The target is 3-dehydroquinate dehydratase from Candidatus Hakubella thermalkaliphila.

Target sequence: MKLELFQSNHEGEIIDRIHQAIGQTDILIINPGALTHYSYSLRDALAAADMVKIEVHISNIYAREEWRRTSVISPVVDGVISGCGSYGYELSLLAGLDLHQRRRSPSA

Starting minibinder sequence: GPRPGETPEEYRERLEREFRENGPLLVIFGPEVRDPLAIERIVARLAILLLELGFVVEDPLTEEQKEALREVSPELFREQYPEEQ

The predicted pose of the binder on its target:
């Protein structure tokens, strides 16, 4: 298993990296940071990407309901794990592995 | 994990068929996720989980990721990098 990581503070660099992953990556785990709430460009890039995609947040984003913000990312990913601390990344990997394997074997 | 009656070689071959060799797992950290030590510890924990599930972690970790792995699991570090005690 190859484990690759990418960090950027720039929306366009993240979008370019996602485009580069198309056809090359089986599982994408993404903590979109601040982009979660407003980046429709990131949403479009994720929608175009054909791998299993898990959105992760260390804190519980639903505790922000007073700001009336949602994730614009959540509709185009396969799962969301929020509020589980850094353990959320391990949970995301387990979920991603299971989802990828089920898609290769879609029968009951 | 391996199926009943599956040899370790057969298990490894099945995993290779189910997952691509070149970058099968990508983790992206956005603008607010930039503490290098926190990122390296997260990557080390993911590598540990992959090893526990029977995957081979094929790309070399950075020195910072190796140090984080050594801190989290000295036993797995020695298995993965036996010459780097």
């Amino acid at each position: 298993m190859k484990l690759e990581l990418f960090q950027s503070n720039h929306e366009g660099e993240i979008i370019d990296r996602i485009h580069q992953a198309i056809g090359q990556t089986d599982i994408l785990i993404i903590n979109p940071g601040a982009l979660t709430h407003y980046s429709y460009s990131l949403r479009d890039a994720l929608a175009a990407a054909d791998m299993v995609k898990i959105e992760v947040h260390i804190s519980n984003i639903y505790a922000r309901e007073e700001w009336r913000r949602t994730s614009v990312i959540s509709p185009v990913v396969d799962g969301v794990i929020s509020g589980c601390g850094s353990y959320g990344y391990e949970l995301s990997l387990l979920a991603g592995l299971d989802l990828h394997q089920r898609r290769r074997s879609p029968s009951a | 994990g391996p199926r009943p009656g599956e040899t370790p070689e057969e298990y490894r071959e099945r995993l290779e068929r189910e997952f691509r060799e070149n970058g099968p797992l990508l983790v992206i950290f956005g603008p607010e996720v930039r503490d290098p030590l926190a990122i390296e510890r997260i990557v080390a924990r993911l590598a540990i989980l992959l090893l526990e599930l029977g995957f081979v972690v094929e790309d070399p970790l950075t020195e910072e990721q190796k140090e984080a792995l050594r801190e989290v699991s000295p036993e797995l570090f020695r298995e993965q990098y036996p010459e780097e005690q």

All structures and changes in binding described here were predicted by computation, not measured.

The first step was Pro24Arg, in the binder's strand, and predicted binding was stronger. Arginine kept proline's backbone hydrogen bonds to target Asp26 and Ile27 and made a further one to Asp26, while binder Arg20 and Glu21 bonded to the backbone of target Met1. Supplying the backbone NH that proline lacks may have outweighed both the like charge of nearby target Lys2 and the loss of binder Glu18's hydrogen bonds. This variant became the working design.

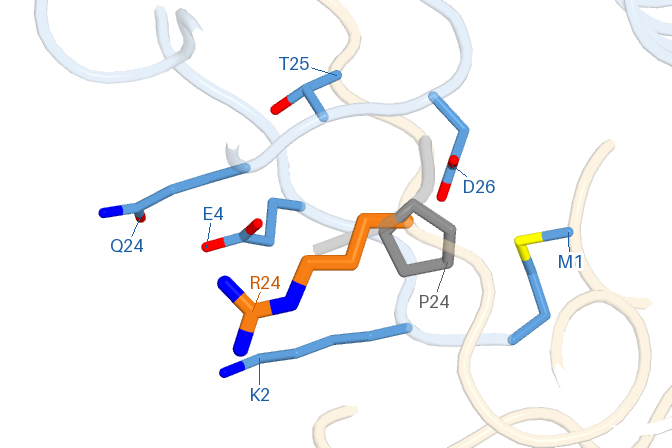
Pro24Arg, with the old side chain in gray, the new one in orange, and target residues including Lys2, Gln24 and Asp26 in blue. Only one of the repeated predictions is pictured each time, with dashes for its possible hydrogen bonds; the text follows the consensus of the predictions, so the two can differ.

Asp59Leu, in a binder loop, also increased predicted affinity. Aspartate had only grazed target Lys2, whereas leucine settled against target Leu3, and neighbouring binder Glu58 gained a backbone hydrogen bond to that same residue. A hydrophobic anchor probably helped hold the loop along the start of the target chain. The substitution was carried forward.

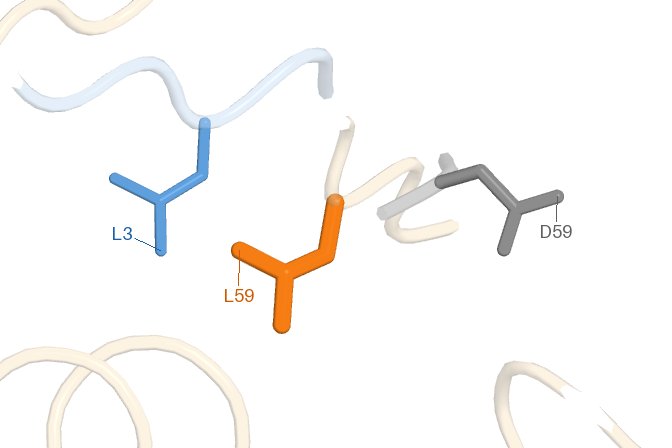
Asp59Leu beside target Leu3.

With Leu26Val, in the strand, predicted binding was essentially unchanged. Valine preserved the backbone pairing and the contacts with target Arg17 and Leu28, trading target Glu4 for Thr25. The site appeared to tolerate a smaller aliphatic side chain, but the working design kept leucine.

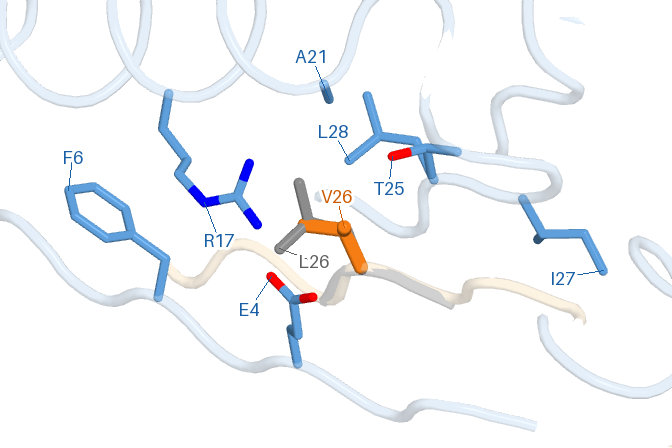
Leu26Val among target Glu4, Arg17, Thr25 and Leu28.

Leu46Phe, in the binder's second helix, weakened the modelled interaction. Leucine had rested against target Tyr89, Glu90 and Leu93. Phenylalanine left Glu90 and reached toward target Leu3 and Ile29, while binder Val27 lost touch with Tyr89. The ring may have crowded the space between the binder's helix and strand, and it was not kept.

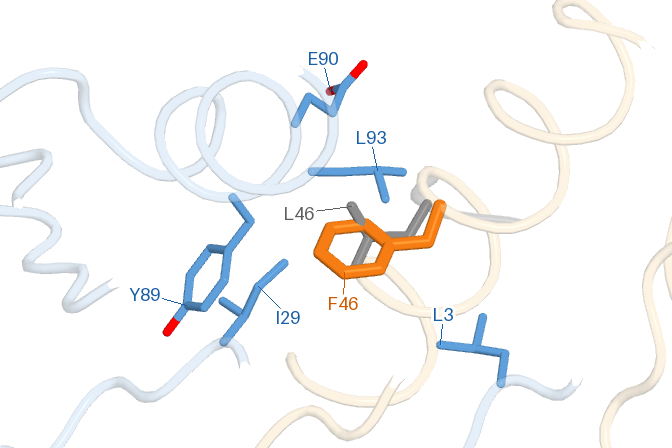
Leu46Phe with target Leu3, Ile29, Tyr89, Glu90 and Leu93.

The next step, Glu58Arg, had a positive predicted effect and joined the working design. Both versions of this loop residue lay against target Lys2 and formed backbone hydrogen bonds with target Met1 and Leu3, so the contacts do not explain the gain. Elsewhere, binder Pro31 moved off target Leu35.

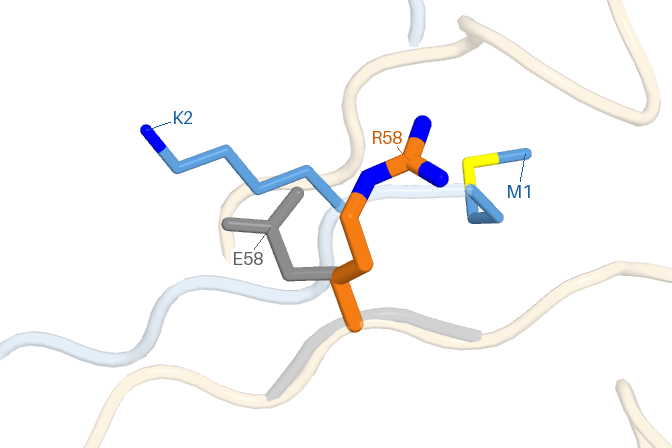
Glu58Arg next to target Met1 and Lys2.

With Arg45Tyr, in the second helix, predicted affinity decreased. Tyrosine still leaned on target Glu90 but lost arginine's hydrogen bond to target Ser86. It also removed a positive charge beside an acidic residue, which plausibly added to the cost. Arginine stayed.

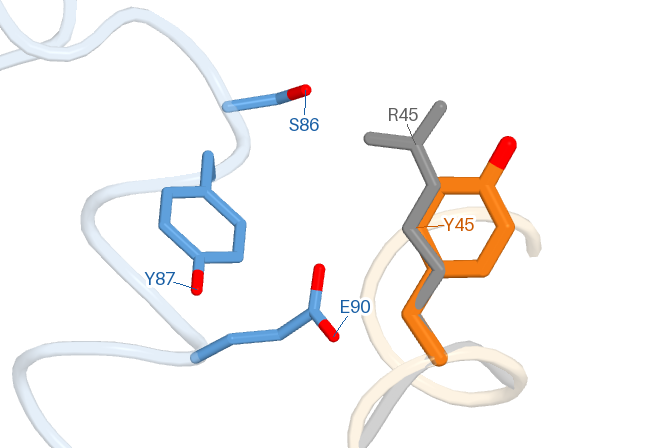
Arg45Tyr facing target Ser86, Tyr87 and Glu90.

Phe29Ala, at the end of the strand, was expected to reduce affinity. The backbone hydrogen bonds to target Phe6 and Ser8 survived, as did contact with target Gln7, but a methyl group could not reach target Tyr89 as the ring had. Binder Val27 also parted from target Ile29. Aromatic packing seemed to add something that backbone pairing alone could not supply.

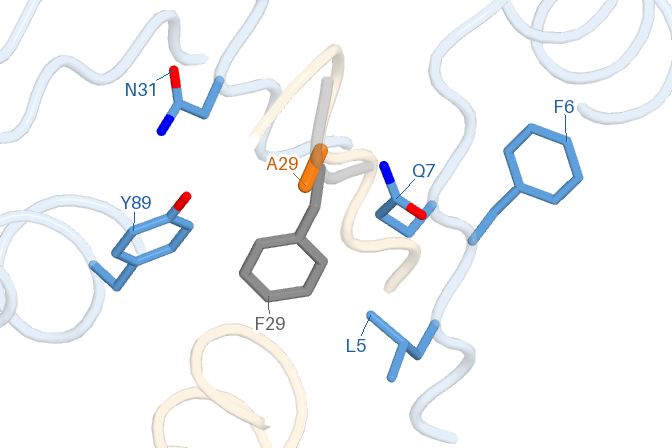
Phe29Ala near target Phe6, Gln7 and Tyr89.

Arg45Met gave weaker predicted binding than the working design. Methionine is long and flexible, and it maintained contact with target Glu90, but it made no hydrogen bond to target Ser86. Together with the tyrosine result, this suggested that arginine's charged, hydrogen-bonding tip mattered beyond the space it filled.

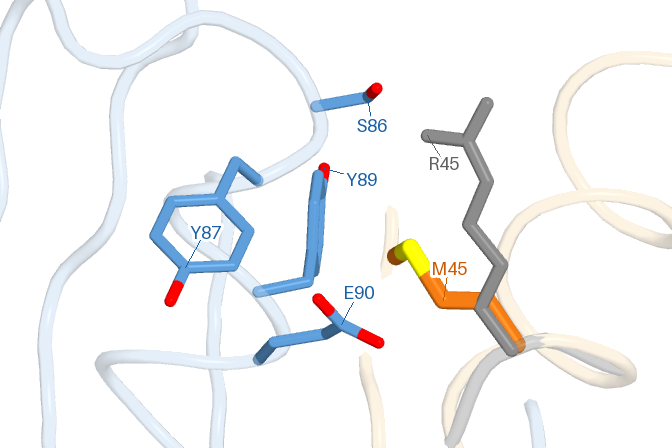
Arg45Met alongside target Ser86, Tyr89 and Glu90.

The predicted effect of Leu26Trp was negative. Tryptophan held the strand's backbone bonds and spread onto target Leu5, Phe6 and Thr25, but it gave up target Leu28, which both leucine and valine had touched. Binder Arg24 also lost a hydrogen bond to the backbone of target Gln24. A compact fit against Leu28 was apparently worth more than a broader footprint.

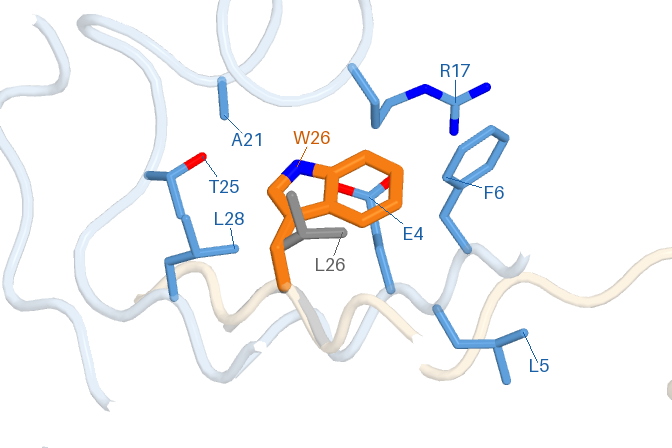
Leu26Trp amid target Glu4, Phe6, Arg17, Thr25 and Leu28.

Gly30Leu, in the loop just past the strand, lowered predicted affinity. Leucine met target Pro32 and retained the backbone pairing with target Asn31, but glycine's backbone hydrogen bond to target Gln7 disappeared. Binder Ile39, Ile42 and Val43 each lost contact with part of the target too. Glycine can adopt backbone angles that other residues find difficult, and this turn may depend on them.

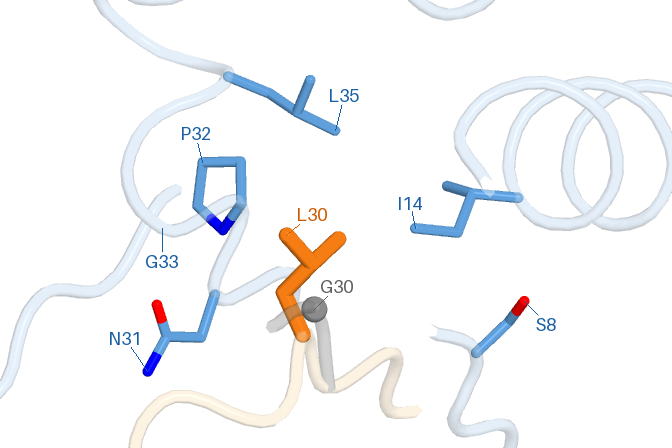
Gly30Leu close to target Asn31, Pro32 and Gly33.

With Leu46Tyr, the modelled interaction got weaker. Like phenylalanine, tyrosine reached target Leu3 and Ile29 at the expense of Glu90, and binder Val27 again separated from target Tyr89. A new hydrogen bond to the backbone of Tyr89 did not make up the difference. The shared pattern pointed to a site better shaped for leucine than for an aromatic ring.

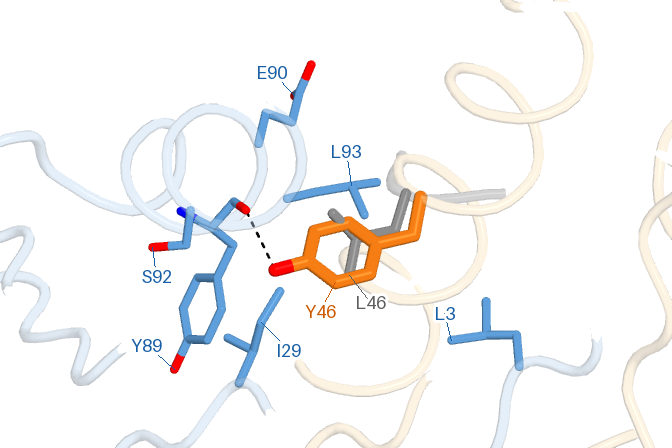
Leu46Tyr with target Leu3, Ile29, Tyr89 and Leu93.

Arg24Ala was expected to reduce affinity. In the working design, the arginine side chain by now lay against target Gln24 and hydrogen-bonded to its side chain and backbone. Alanine lost those interactions while preserving the backbone bonds to target Asp26 and Ile27, and a new salt bridge between binder Glu16 and target Arg104 did not compensate. Arginine therefore seemed to offer more than the removal of proline.

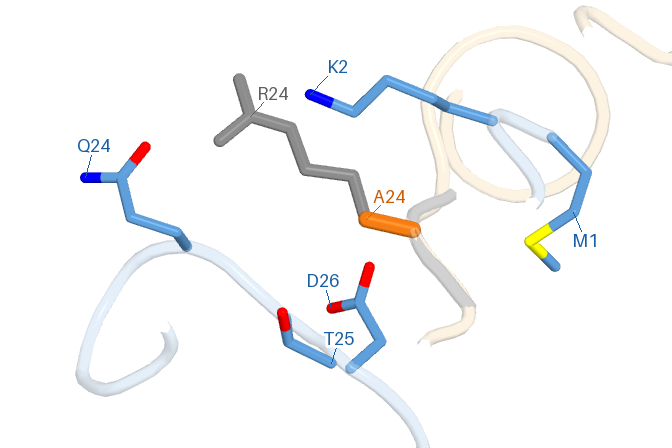
Arg24Ala beside target Gln24, Thr25 and Asp26.

Ile42Leu, in the second helix, made predicted binding much weaker. Leucine stayed on target Tyr89 but no longer reached Ser86, and binder Ile39 and Val43 came away from target Leu5 and Leu3, respectively. Moving the side chain's branch point may have changed how the helix sat. Similar losses accompanied the milder setback of Gly30Leu, however, so they do not explain the size of this one.

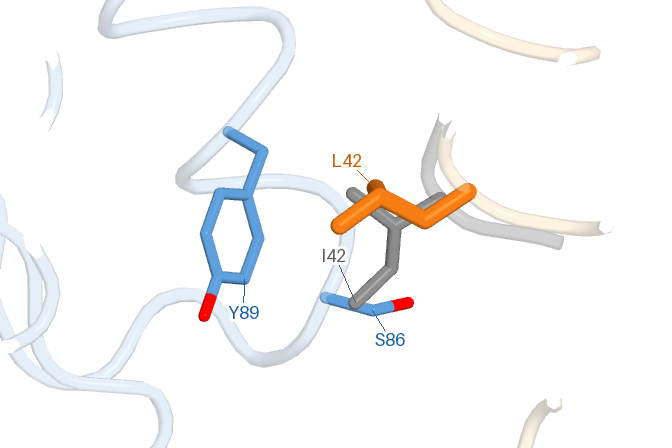
Ile42Leu near target Ser86 and Tyr89.

With the loop substitution Val57Tyr, predicted affinity fell sharply. Valine had only brushed target Met1, and tyrosine found no lasting partner on the target. Contacts shifted elsewhere, with binder Leu25 exchanging target Met1 for Leu93 and the second helix loosening from target Leu3 and Leu5. The damage was probably indirect, perhaps because the larger ring disturbed the binder's own fold.

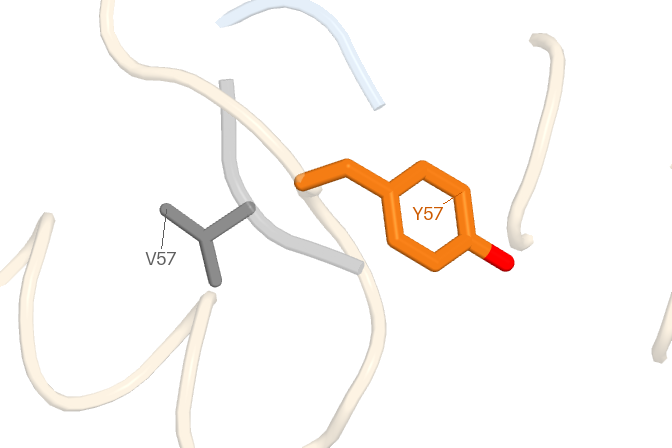
Val57Tyr, with the old binder laid onto the new pose and no target residue close enough to draw.

Phe29Pro weakened the modelled interaction. Proline touched target Leu5 and Gln7, but it lost phenylalanine's contact with target Tyr89 and the backbone hydrogen bonds to target Phe6 and Ser8. Neighbouring binder Gly30 also came unpaired from target Asn31. With no backbone NH and a constraining ring, proline was probably a poor fit for this paired stretch of strand.

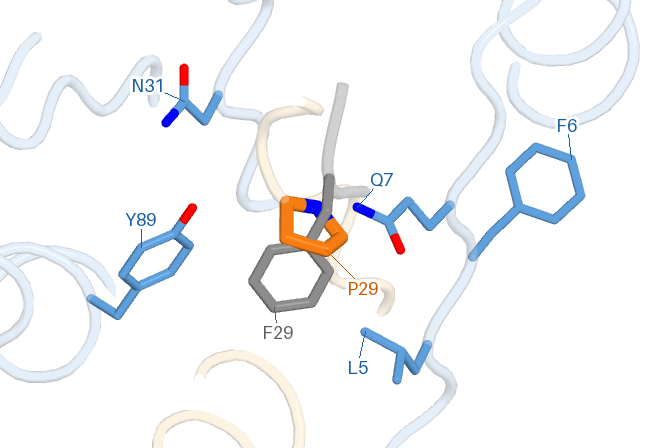
Phe29Pro with target Leu5, Phe6, Gln7, Asn31 and Tyr89.

Gln65Trp, in the third helix, had a strongly negative predicted effect. Glutamine had rested on target Leu5, whereas tryptophan made no consistent contact with the target, and binder Pro60 slipped off target Lys2. A more hydrophobic residue might seem a natural partner for leucine, but the bulky indole may not have fitted where glutamine did.

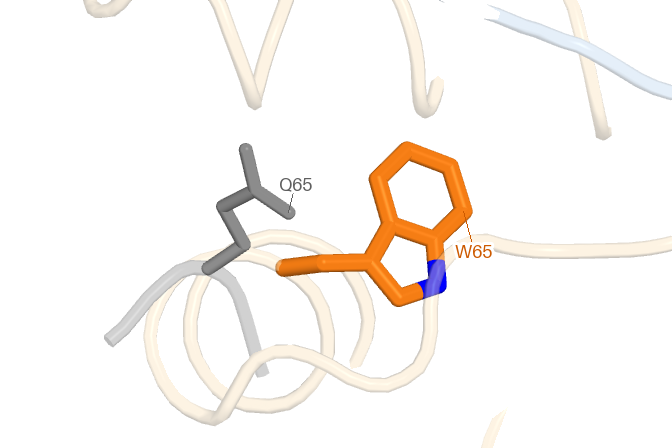
Gln65Trp, with the old binder superimposed on the new pose and no target residue near enough to show.

Phe19Ala, in the first helix, weakened predicted binding. The ring had spanned target Met1, Asp26, Leu97, His100 and Arg104, while alanine made only glancing contact with Met1 and Arg104. Binder Glu18 gained a salt bridge to target Arg104, but this apparently could not replace a large side chain linking separate parts of the target surface.

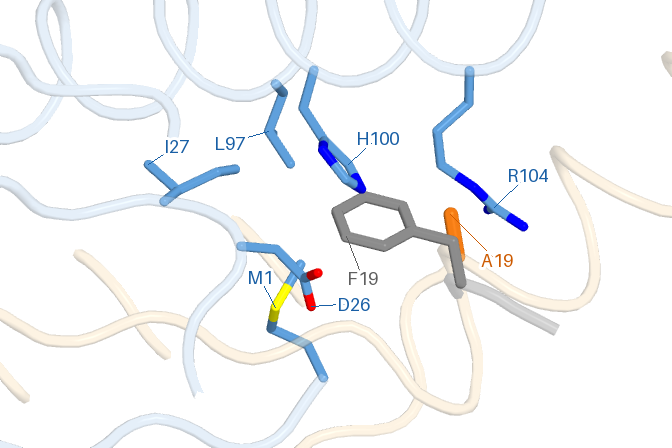
Phe19Ala among target Met1, Asp26, Leu97, His100 and Arg104.

With Arg58Ala, the modelled interaction became far weaker. Alanine kept the backbone hydrogen bond to target Met1 but lost the one to Leu3, and neither it nor binder Pro60 touched target Lys2. Glutamate and arginine had both supported these contacts despite their opposite charges, which suggested that a long side chain helped keep the loop in place.

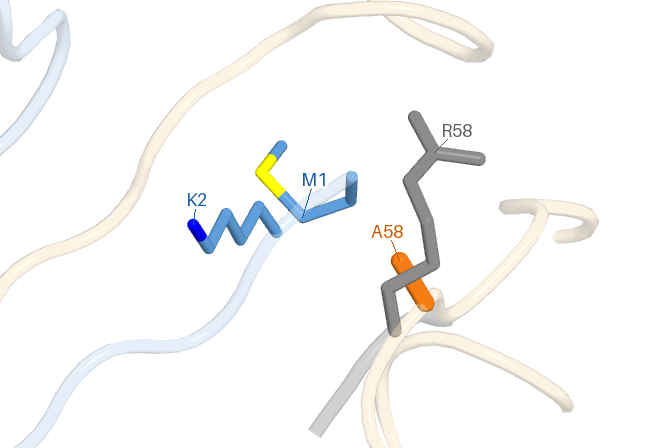
Arg58Ala next to target Met1 and Lys2.

Arg24Tyr decreased predicted affinity. Tyrosine retained the backbone pairing, lay against target Lys2, Glu4, Gln24 and Thr25, and hydrogen-bonded to target Glu4 and Arg17. Like alanine, though, it lacked arginine's hydrogen bonds to Gln24. Those bonds or the positive charge may have counted for more than the added contacts, and arginine remained.

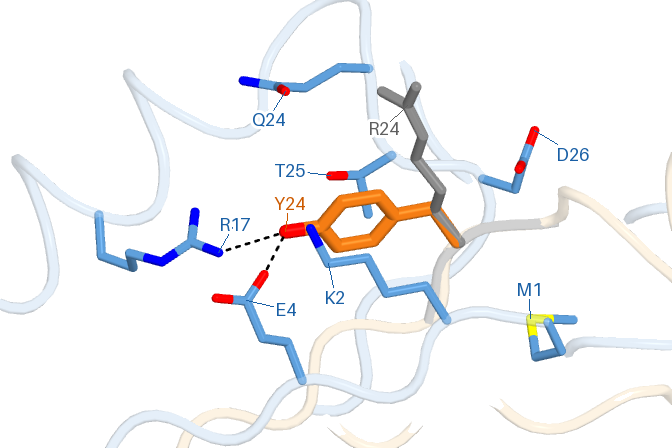
Arg24Tyr among target Lys2, Glu4, Arg17, Gln24 and Thr25.

The best design overall combined Pro24Arg + Glu58Arg + Asp59Leu. Its predicted binding was far stronger than that of the start, and its interface was modelled with confidence.

Final sequence: GPRPGETPEEYRERLEREFRENGRLLVIFGPEVRDPLAIERIVARLAILLLELGFVVRLPLTEEQKEALREVSPELFREQYPEEQ

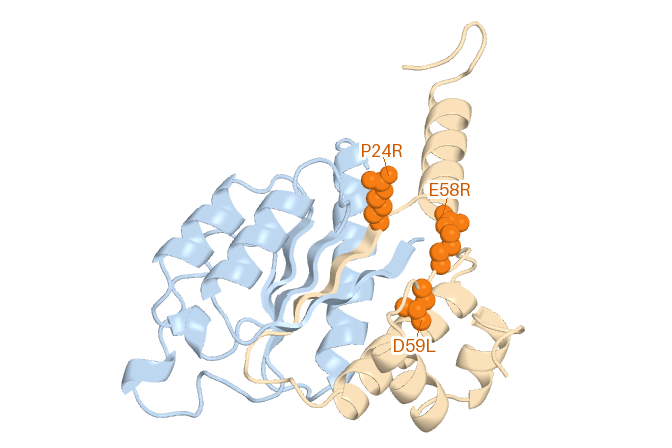
The whole final complex, with the target in pale blue, the binder in pale orange and the side chains that differ from the start as orange spheres.

For this target, the predictions favored a binder built around a strand at positions 24 to 29, whose backbone paired with target Lys2 to Ser8 on one side and Asp26 to Asn31 on the other. Along that strand they preferred arginine at 24, probably for its hydrogen bonds, a compact aliphatic residue such as leucine or valine at 26, and phenylalanine at 29 to reach target Tyr89, followed by glycine at 30.

Around the strand, they favored a large ring at binder position 19, and binder Ile42, Arg45 and Leu46 against the target helix carrying Ser86, Tyr89, Glu90 and Leu93. The binder loop beside target Met1 to Leu3 did best with a long side chain at 58, preferably arginine, and a hydrophobic leucine at 59.

The predictions argued against trimming binder positions 19, 24, 29 or 58 to alanine, placing proline in the strand, swapping Ile42 for leucine, or removing the charged tip at 45. They also disfavored the aromatic residues tried at 24, 26, 45, 46, 57 and 65. Touching more of the target was no guarantee of stronger predicted binding, which seemed to depend on side chains that fitted their sites and left the backbone pairing intact.